# Substitutions in a nanobody against a HEAT repeat protein

The target was a HEAT repeat domain-containing protein from Syntrophomonadaceae.

Target sequence: MSKFDFIDGKIDEDQIQLWCEEFFFNMLNLLNAFFSHVDIKDAAERMSLIPFDQLVCDQLQDESEEVRAIASKRIMELAEIEISHLEAYGD

Starting nanobody, numbered sequentially along the chain: EVQLVESGGGLVQPGGSLTLSCAASGFTFSSSIMAWYRQAPGKKRELVAYISQRGTTFYMKSVKGRFTISRDNAKNSVYLQMNSLRAEDTAVYYCAALDFTGIQAYWGQGTLVTVSS

Backbone model:
């Protein structure tokens, strides 16, 4: 069963975006708890260890390829923004 | 049931070597980050080393060049080779896993390493 509502047979990309944001936050919380606070300069490197694309595809394996493609794109965009932010902080 | 079982701890003289092992079960080992932490009495637990699912490694500065972390996905095991041991390496060493598939972290019960004359 799909996790997302379809409107007139079309994917609601806003629902996919919201799911991606919640999943992203949960993964960051898991990462931060696991590594404990260490050096902030290492945070971007540690975050880059999360295989977000693969994890999203695994979590949405029962969805269509179109849903997974949208989610994969959106989660990678979130990850790139956060990594860039963490690397700038380390300048 | 998830299990992380450490072994290989013991008493060793300064300059000596030990190999710690951790056997894992109950989760997807090959897609997990594996780590060794240690905690000396009265001190905060600290990350010693980790190895990613793809084999990328990290070491804390005080052990870099002396310790080597490795994994064997066929045996669901992670290892810590400890060489040139020093008194300050005395601690309980914990195996830990970050399981991305199960969205959880797991911790072993620890194995004691004592470096003393």
């Amino acid at each position: 069963m799909s996790k997302f509502d379809f409107i007139d047979g079309k994917i609601d990309e806003d629902q996919i975006q919201l799911w991606c944001e919640e999943f992203f936050f949960n993964m960051l919380n898991l990462l931060n708890a696991f590594f404990s606070h260490v050096d902030i300069k290492d945070a971007a490197e540690r975050m880059s260890l999360i295989p977000f694309d693969q994890l999203v595809c695994d979590q949405l394996q029962d969805e269509s390829e179109e849903v997974r493609a949208i989610a994969s794109k959106r989660i990678m965009e979130l990850a790139e923004i956060e990594i860039s932010h963490l690397e700038a902080y380390g300048d | 049931e998830v299990q992380l079982v450490e072994s290989g701890g013991g008493l060793v003289q300064p300059g000596g070597s030990l190999t710690l092992s951790c056997a894992a079960s109950g989760f997807t080992f090959s897609s997990s980050i594996m780590a060794w932490y240690r905690q000396a009495p009265g001190k905060k637990r600290e990350l010693v080393a980790y190895i990613s699912q793809r084999g990328t490694t990290f070491y804390m500065k005080s052990v870099k060049g002396r310790f080597t972390i490795s994994r064997d996905n066929a045996k669901n095991s992670v290892y810590l080779q400890m060489n040139s041991l020093r008194a300050e390496d005395t601690a309980v060493y914990y195996c830990a896993a970050l399981d991305f598939t199960g969205i959880q972290a797991y911790w072993g019960q620890g194995t004691l390493v004592t470096v003393s004359s």

All structures and outcomes were computed, and none was confirmed by experiment.

## 1. Ala35→Tyr + Tyr50→Trp

Binder Ala35 in CDR1 lay against target Phe34, and Tyr50 in CDR2 against target Phe35 and Leu49. The variant was predicted to bind far more weakly than the starting design. No reliable complex emerged, perhaps because the larger rings lacked room.

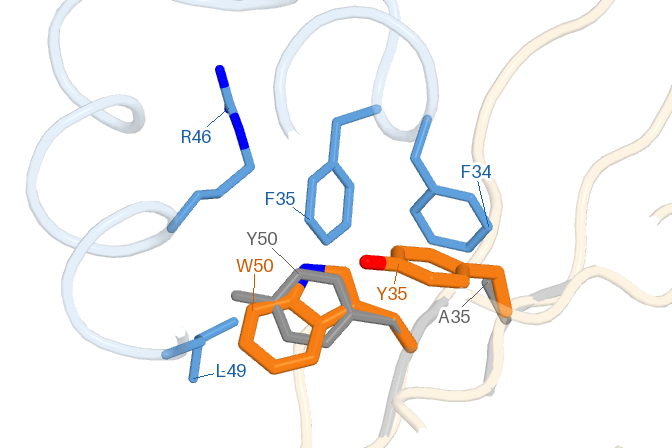
Ala35→Tyr + Tyr50→Trp overlaid on the earlier pose, with old side chains gray, new ones orange and target Phe34, Phe35 and Leu49 blue. Throughout, dashed lines are the polar contacts of just the one model drawn; the text counts only contacts that most of the models share.

## 2. Phe58→His + Asp99→Leu + Phe100→Leu

Binder Phe58 in CDR2 grazed target Asp42. In CDR3, Asp99 grazed target Leu30, while Phe100 covered target Ile50, Pro51 and Leu55. With these substitutions, much predicted affinity was lost. The binder could not be placed reliably, so contacts offered no explanation.

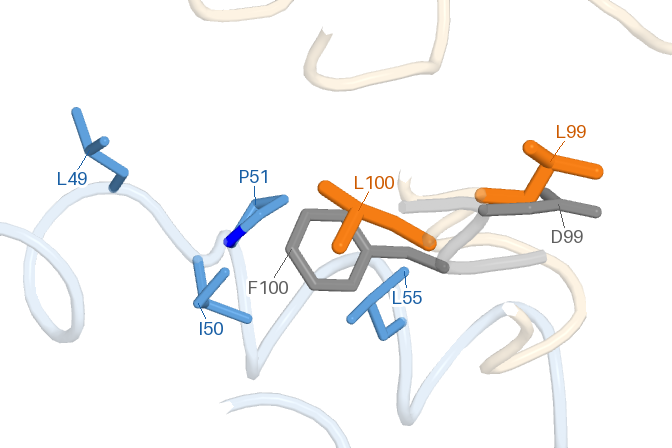
Asp99→Leu + Phe100→Leu with target Ile50, Pro51 and Leu55.

## 3. Ala96→Phe + Leu98→Trp + Phe100→Tyr

In CDR3, Ala96 touched target Phe34, Leu98 met target Leu30, Leu31 and Phe34, and Phe100 covered the patch around target Pro51. Modelled binding was severely impaired. The pose became uncertain, possibly through crowding against the target helix.

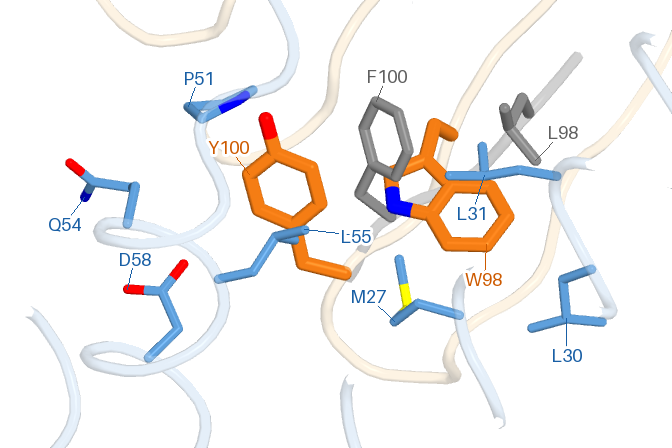
Leu98→Trp + Phe100→Tyr with target Leu30, Leu31, Pro51 and Leu55.

## 4. Phe100→Leu + Ile103→Met

In CDR3, Phe100 rested on target Ile50, Pro51 and Leu55, and Ile103 on target Met27. The variant was expected to bind more strongly than the starting design and became the running best.

Binder Leu100 met target Met27, Ile50 and Leu55, while Met103 spanned target Phe23, Asn26 and Met27. Binder Thr56 also gained contact with target Leu49. Flexible, unbranched methionine may have followed the helix surface better, although neither substitution was tested alone.

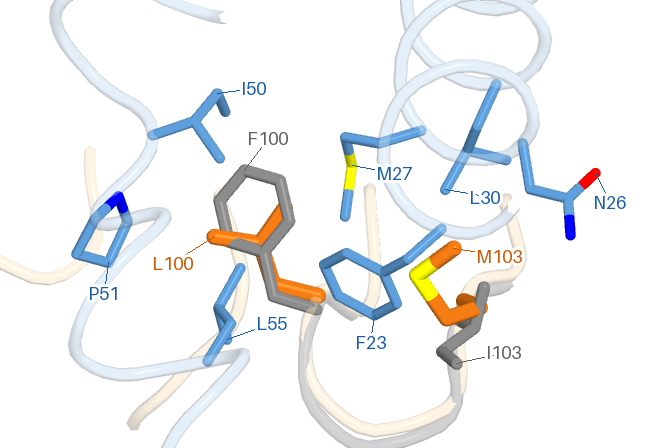
Phe100→Leu + Ile103→Met with target Phe23, Met27, Ile50 and Leu55.

## 5. Ser31→Leu + Thr101→Ser

Ser31 in CDR1 had no steady partner, and Thr101 in CDR3 brushed target Gln59. As a result of the pair, predicted affinity was gained, and both were carried forward.

Binder Leu31 lightly touched target Gln54 and Asp58, and Ser101 formed a backbone hydrogen bond to target Gln59. The smaller serine may have let the loop settle, while leucine added reach.

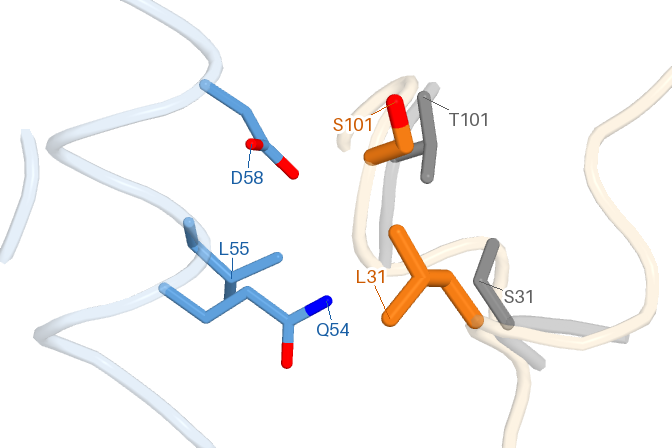
Ser31→Leu + Thr101→Ser with target Gln54, Leu55 and Asp58.

## 6. Met103→Asn + Ala105→Asn

In CDR3, Met103 lay along target Phe23, Asn26 and Met27, and Ala105 against target Phe34. Computed binding was greatly impaired. No dependable pose remained, plausibly because polar amides are costly to bury against hydrophobic residues.

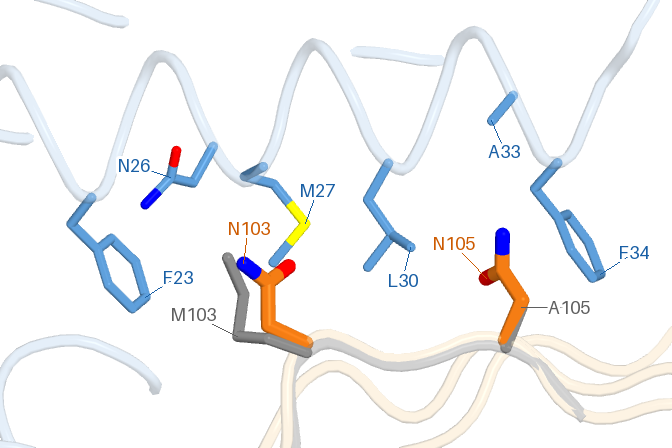
Met103→Asn + Ala105→Asn overlaid on the earlier pose, with target Phe23, Met27 and Phe34.

## 7. Ile33→Tyr + Ala35→Leu + Met103→Leu

Ile33 and Ala35 in CDR1 touched target Leu49 and Phe34, respectively, and Met103 the patch around target Met27. Far weaker binding than the running best was predicted. The complex was poorly defined, and added bulk in CDR1 may have held the surfaces apart.

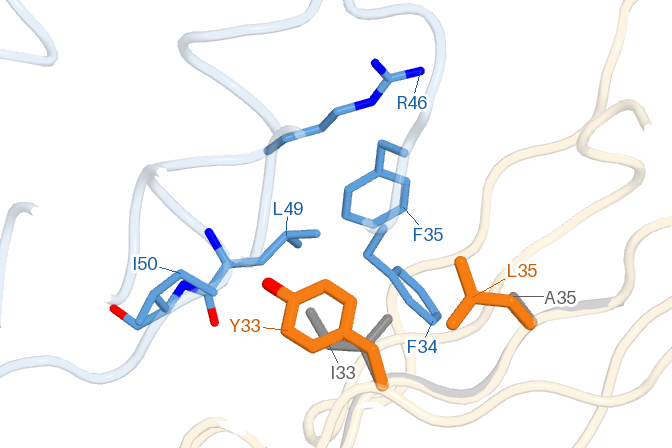
Ile33→Tyr + Ala35→Leu overlaid on the earlier pose, with target Phe34, Phe35 and Leu49.

## 8. Leu31→Gln + Ala35→Val + Met103→Tyr

Binder Leu31 skimmed target Gln54 and Asp58, Ala35 met target Phe34, and Met103 spanned target Phe23, Asn26 and Met27. The substitutions cost much of the predicted affinity.

Val35 and Tyr103 kept those partners, but the binder shifted. Despite gaining contacts elsewhere, its framework lost the Tyr37 hydrogen bond to target Phe34 and the Leu47 contact with target Phe35. The larger side chains may have displaced it.

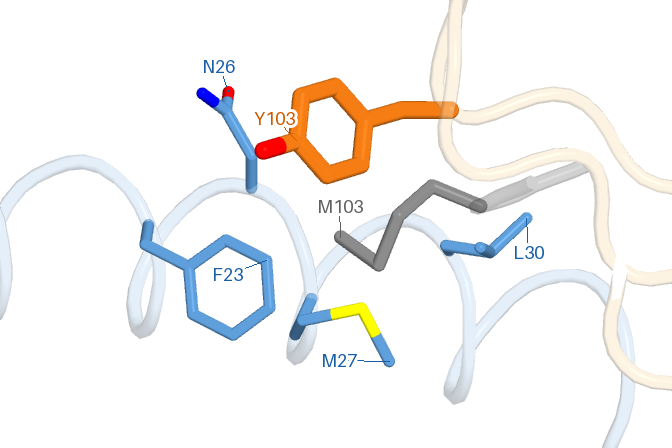
Met103→Tyr with target Phe23, Asn26, Met27 and Leu30.

## 9. Thr56→Trp + Leu100→Tyr

Thr56 in CDR2 touched target Leu49, and binder Leu100 sat among target Met27, Ile50, Pro51 and Leu55. In modelled binding, the variant was badly impaired. The pose moved, with Trp56 reaching target Trp19 and Glu22 and Tyr100 lacking a steady partner. Tyrosine's size and hydroxyl may have suited leucine's hydrophobic site poorly.

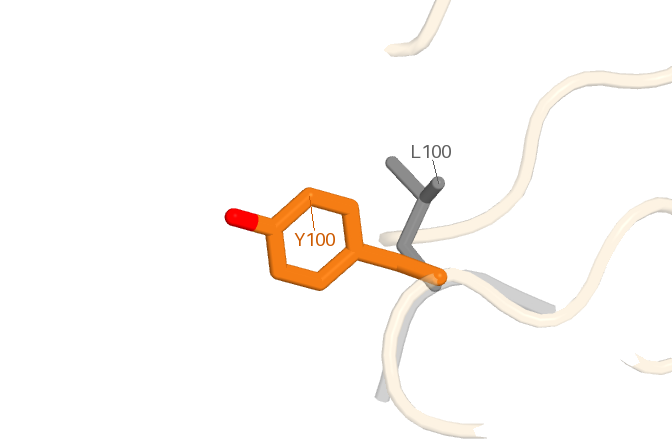
Leu100→Tyr with the old binder overlaid on the new pose and no target residue near enough to draw.

## 10. Leu31→Phe + Ser52→Asn + Arg54→Leu

Binder Leu31 grazed target Gln54 and Asp58. In CDR2, Ser52 met target Leu49 and Arg54 had no steady contact. The variant was expected to bind much more weakly than the running best.

Phe31 pressed against target Gln54 and Leu55, but Asn52 only brushed target Leu49. Binder Ile33 lost that residue, and Leu100 lost target Met27, suggesting that the new packing came at the expense of the old.

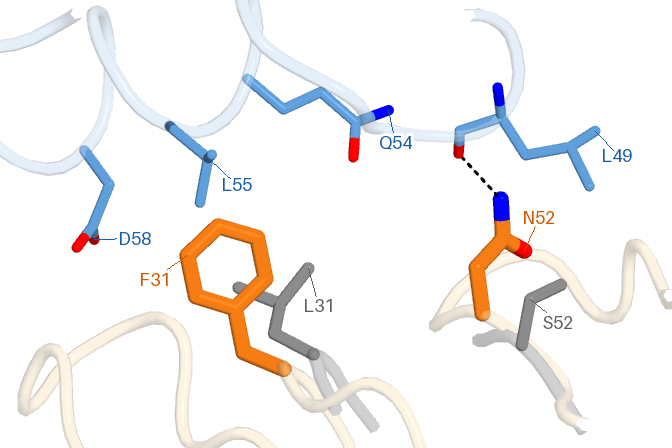
Leu31→Phe + Ser52→Asn with target Leu49, Gln54 and Leu55.

## 11. Ser52→Leu + Leu98→Glu + Ala105→Tyr

Binder Ser52 touched target Leu49, Leu98 met target Leu30 and Phe34, and Ala105 also met target Phe34. With these substitutions, computed affinity fell steeply. No credible pose was found, and burying a charge at position 98 was one likely cause.

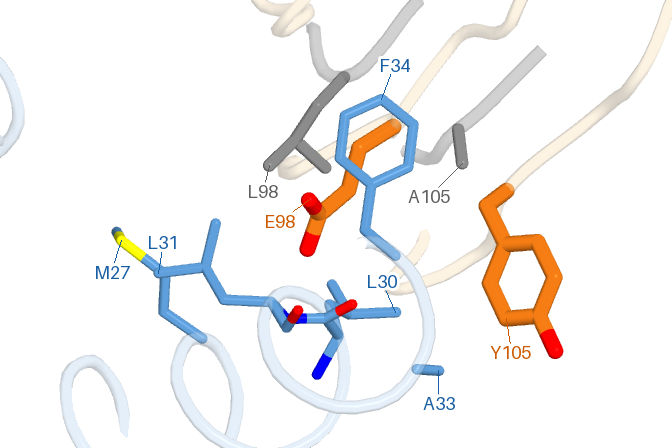
Leu98→Glu + Ala105→Tyr with target Leu30, Leu31 and Phe34.

## 12. Leu98→Trp + Gln104→Val + Ala105→Trp

In CDR3, Leu98 and Ala105 adjoined target Phe34, while Gln104 grazed target Leu30. Predicted binding was severely impaired. The binder had no clear placement, perhaps because two tryptophans overfilled the space around target Phe34.

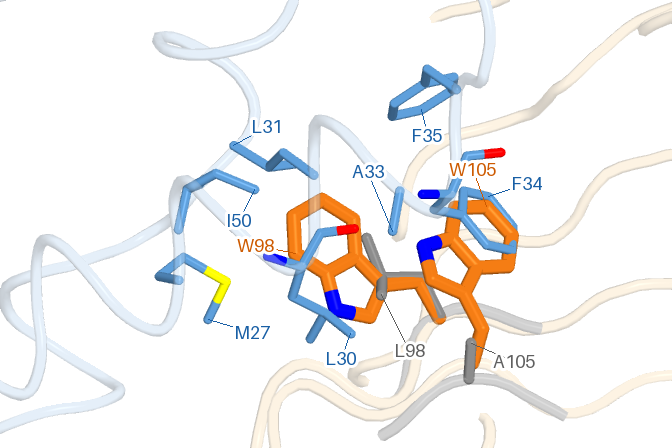
Leu98→Trp + Ala105→Trp overlaid on the earlier pose, with target Leu30, Leu31 and Phe34.

## 13. Ala97→Asn + Gln104→Trp

Ala97 and Gln104 in CDR3 made glancing contact with target Phe34 and Leu30, respectively. The variant was predicted to bind far more weakly than the running best. Its pose was uncertain, which such slight contacts did not explain.

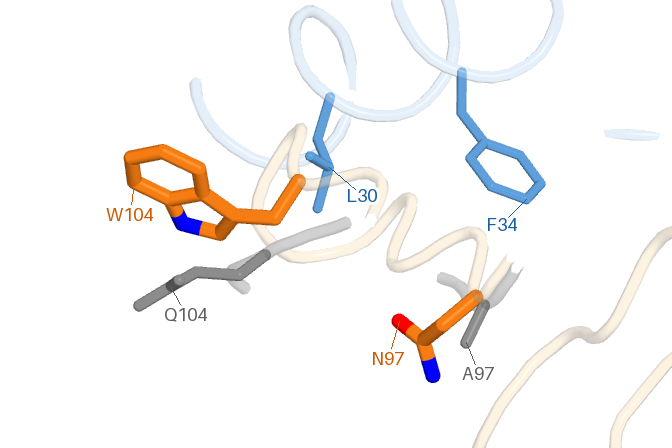
Ala97→Asn + Gln104→Trp overlaid on the earlier pose, with target Leu30 and Phe34.

## 14. Leu31→Ser + Gln53→Val + Met103→Leu

Binder Leu31 skimmed target Gln54 and Asp58, and Met103 spanned target Phe23, Asn26 and Met27. Gln53 in CDR2 touched target Pro51 and hydrogen-bonded to the backbone of target Leu49. As a result of the substitutions, much modelled affinity was lost.

Ser31 and Val53 had no steady partners, Ser52 lost target Leu49, and Leu103 exchanged target Asn26 for Leu30. Looser contact by CDR1 and CDR2 may have contributed.

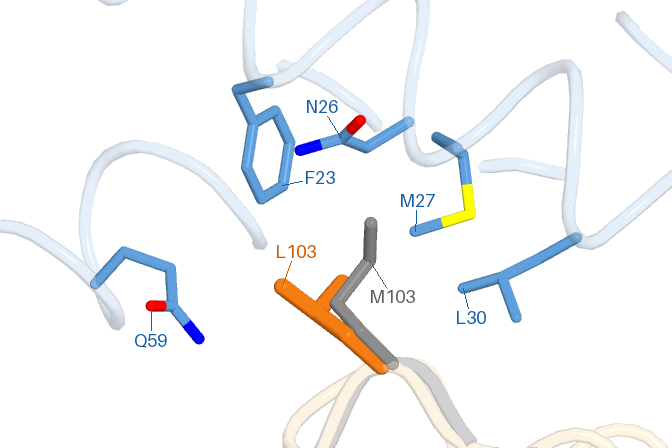
Met103→Leu with target Phe23, Asn26, Met27 and Leu30.

## 15. Leu98→Phe + Met103→Thr

Binder Leu98 lay against target Leu30 and Phe34, and Met103 against the patch around target Met27. Computed binding was heavily impaired. No trustworthy complex resulted. Phenylalanine may have been too bulky, or threonine too short and polar.

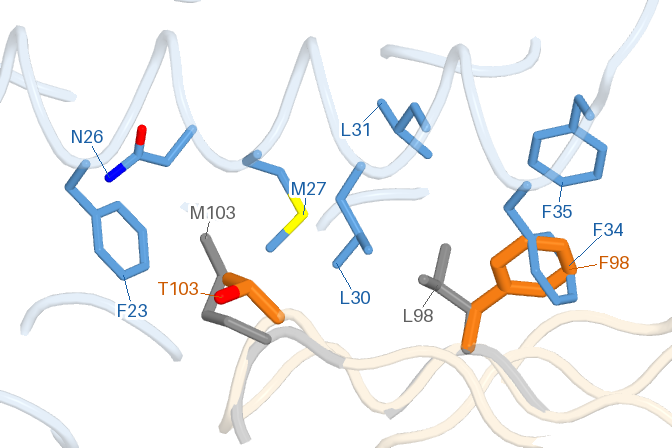
Leu98→Phe + Met103→Thr overlaid on the earlier pose, with target Phe23, Met27, Leu30 and Phe34.

## 16. Gln53→Val + Arg54→Leu + Phe58→Asp

In CDR2, Gln53 engaged target Leu49 and Pro51, Arg54 had no steady partner, and Phe58 brushed target Arg46. The variant was expected to bind more strongly than the running best and replaced it.

Val53 gave up the hydrogen bond but rested on target Pro51, and Leu54 grazed target Gln54. Binder Asp58 sat near target Glu45, a normally unfavorable pairing of like charges, so the local contacts did not explain the gain.

Adjustments elsewhere may have mattered more. Binder Leu31 settled against target Asp58, Ile33 reached target Phe35, and Tyr37 hydrogen-bonded to target Asp39, although Ser52 and Thr56 left target Leu49. Val53 and Leu54 had each appeared in a variant predicted to be much weaker, so the accompanying substitutions evidently mattered.

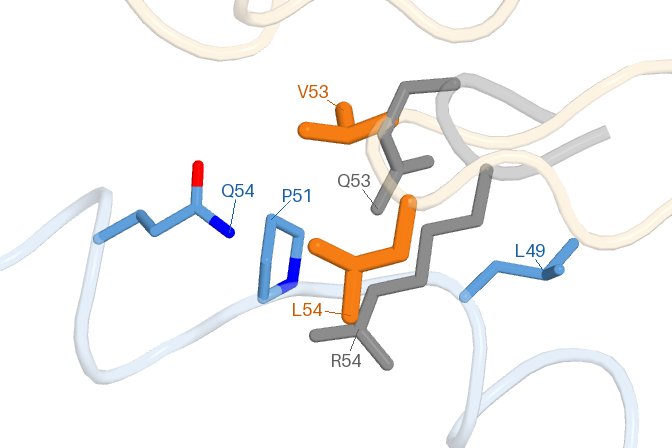
Gln53→Val + Arg54→Leu with target Leu49, Pro51 and Gln54.

## The resulting design

Variant 16, which retained the substitutions of variants 4 and 5, was the overall best and was predicted to bind far better than the starting nanobody.

Final sequence: EVQLVESGGGLVQPGGSLTLSCAASGFTFSLSIMAWYRQAPGKKRELVAYISVLGTTDYMKSVKGRFTISRDNAKNSVYLQMNSLRAEDTAVYYCAALDLSGMQAYWGQGTLVTVSS

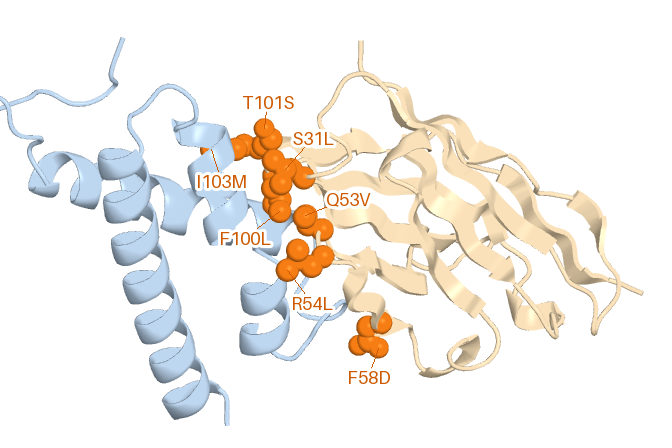
The final complex, with the target pale blue, the binder pale orange and side chains that differ from the start as orange spheres.

## What this target wants from a binder

The predictions favored a close hydrophobic fit around target Phe34, with small alanines at binder positions 35, 96 and 105, leucine at 98 and the framework's Trp107. Binder Ile33, Leu47 and Tyr50 covered target Phe35, while Tyr37 and Tyr50 supplied hydrogen bonds.

Farther out, they favored aliphatic side chains at binder positions 31, 53 and 100 for the region around target Pro51 and Leu55, flexible Met103 for target Phe23 and Met27, and small, polar Ser101 for target Asp58 and Gln59. These residues arrived in groups, so none earned credit alone.

The predictions argued against adding bulk, polarity or charge around target Phe34, placing tyrosine at binder position 100, replacing Met103, or gaining new contacts at the cost of the established pose.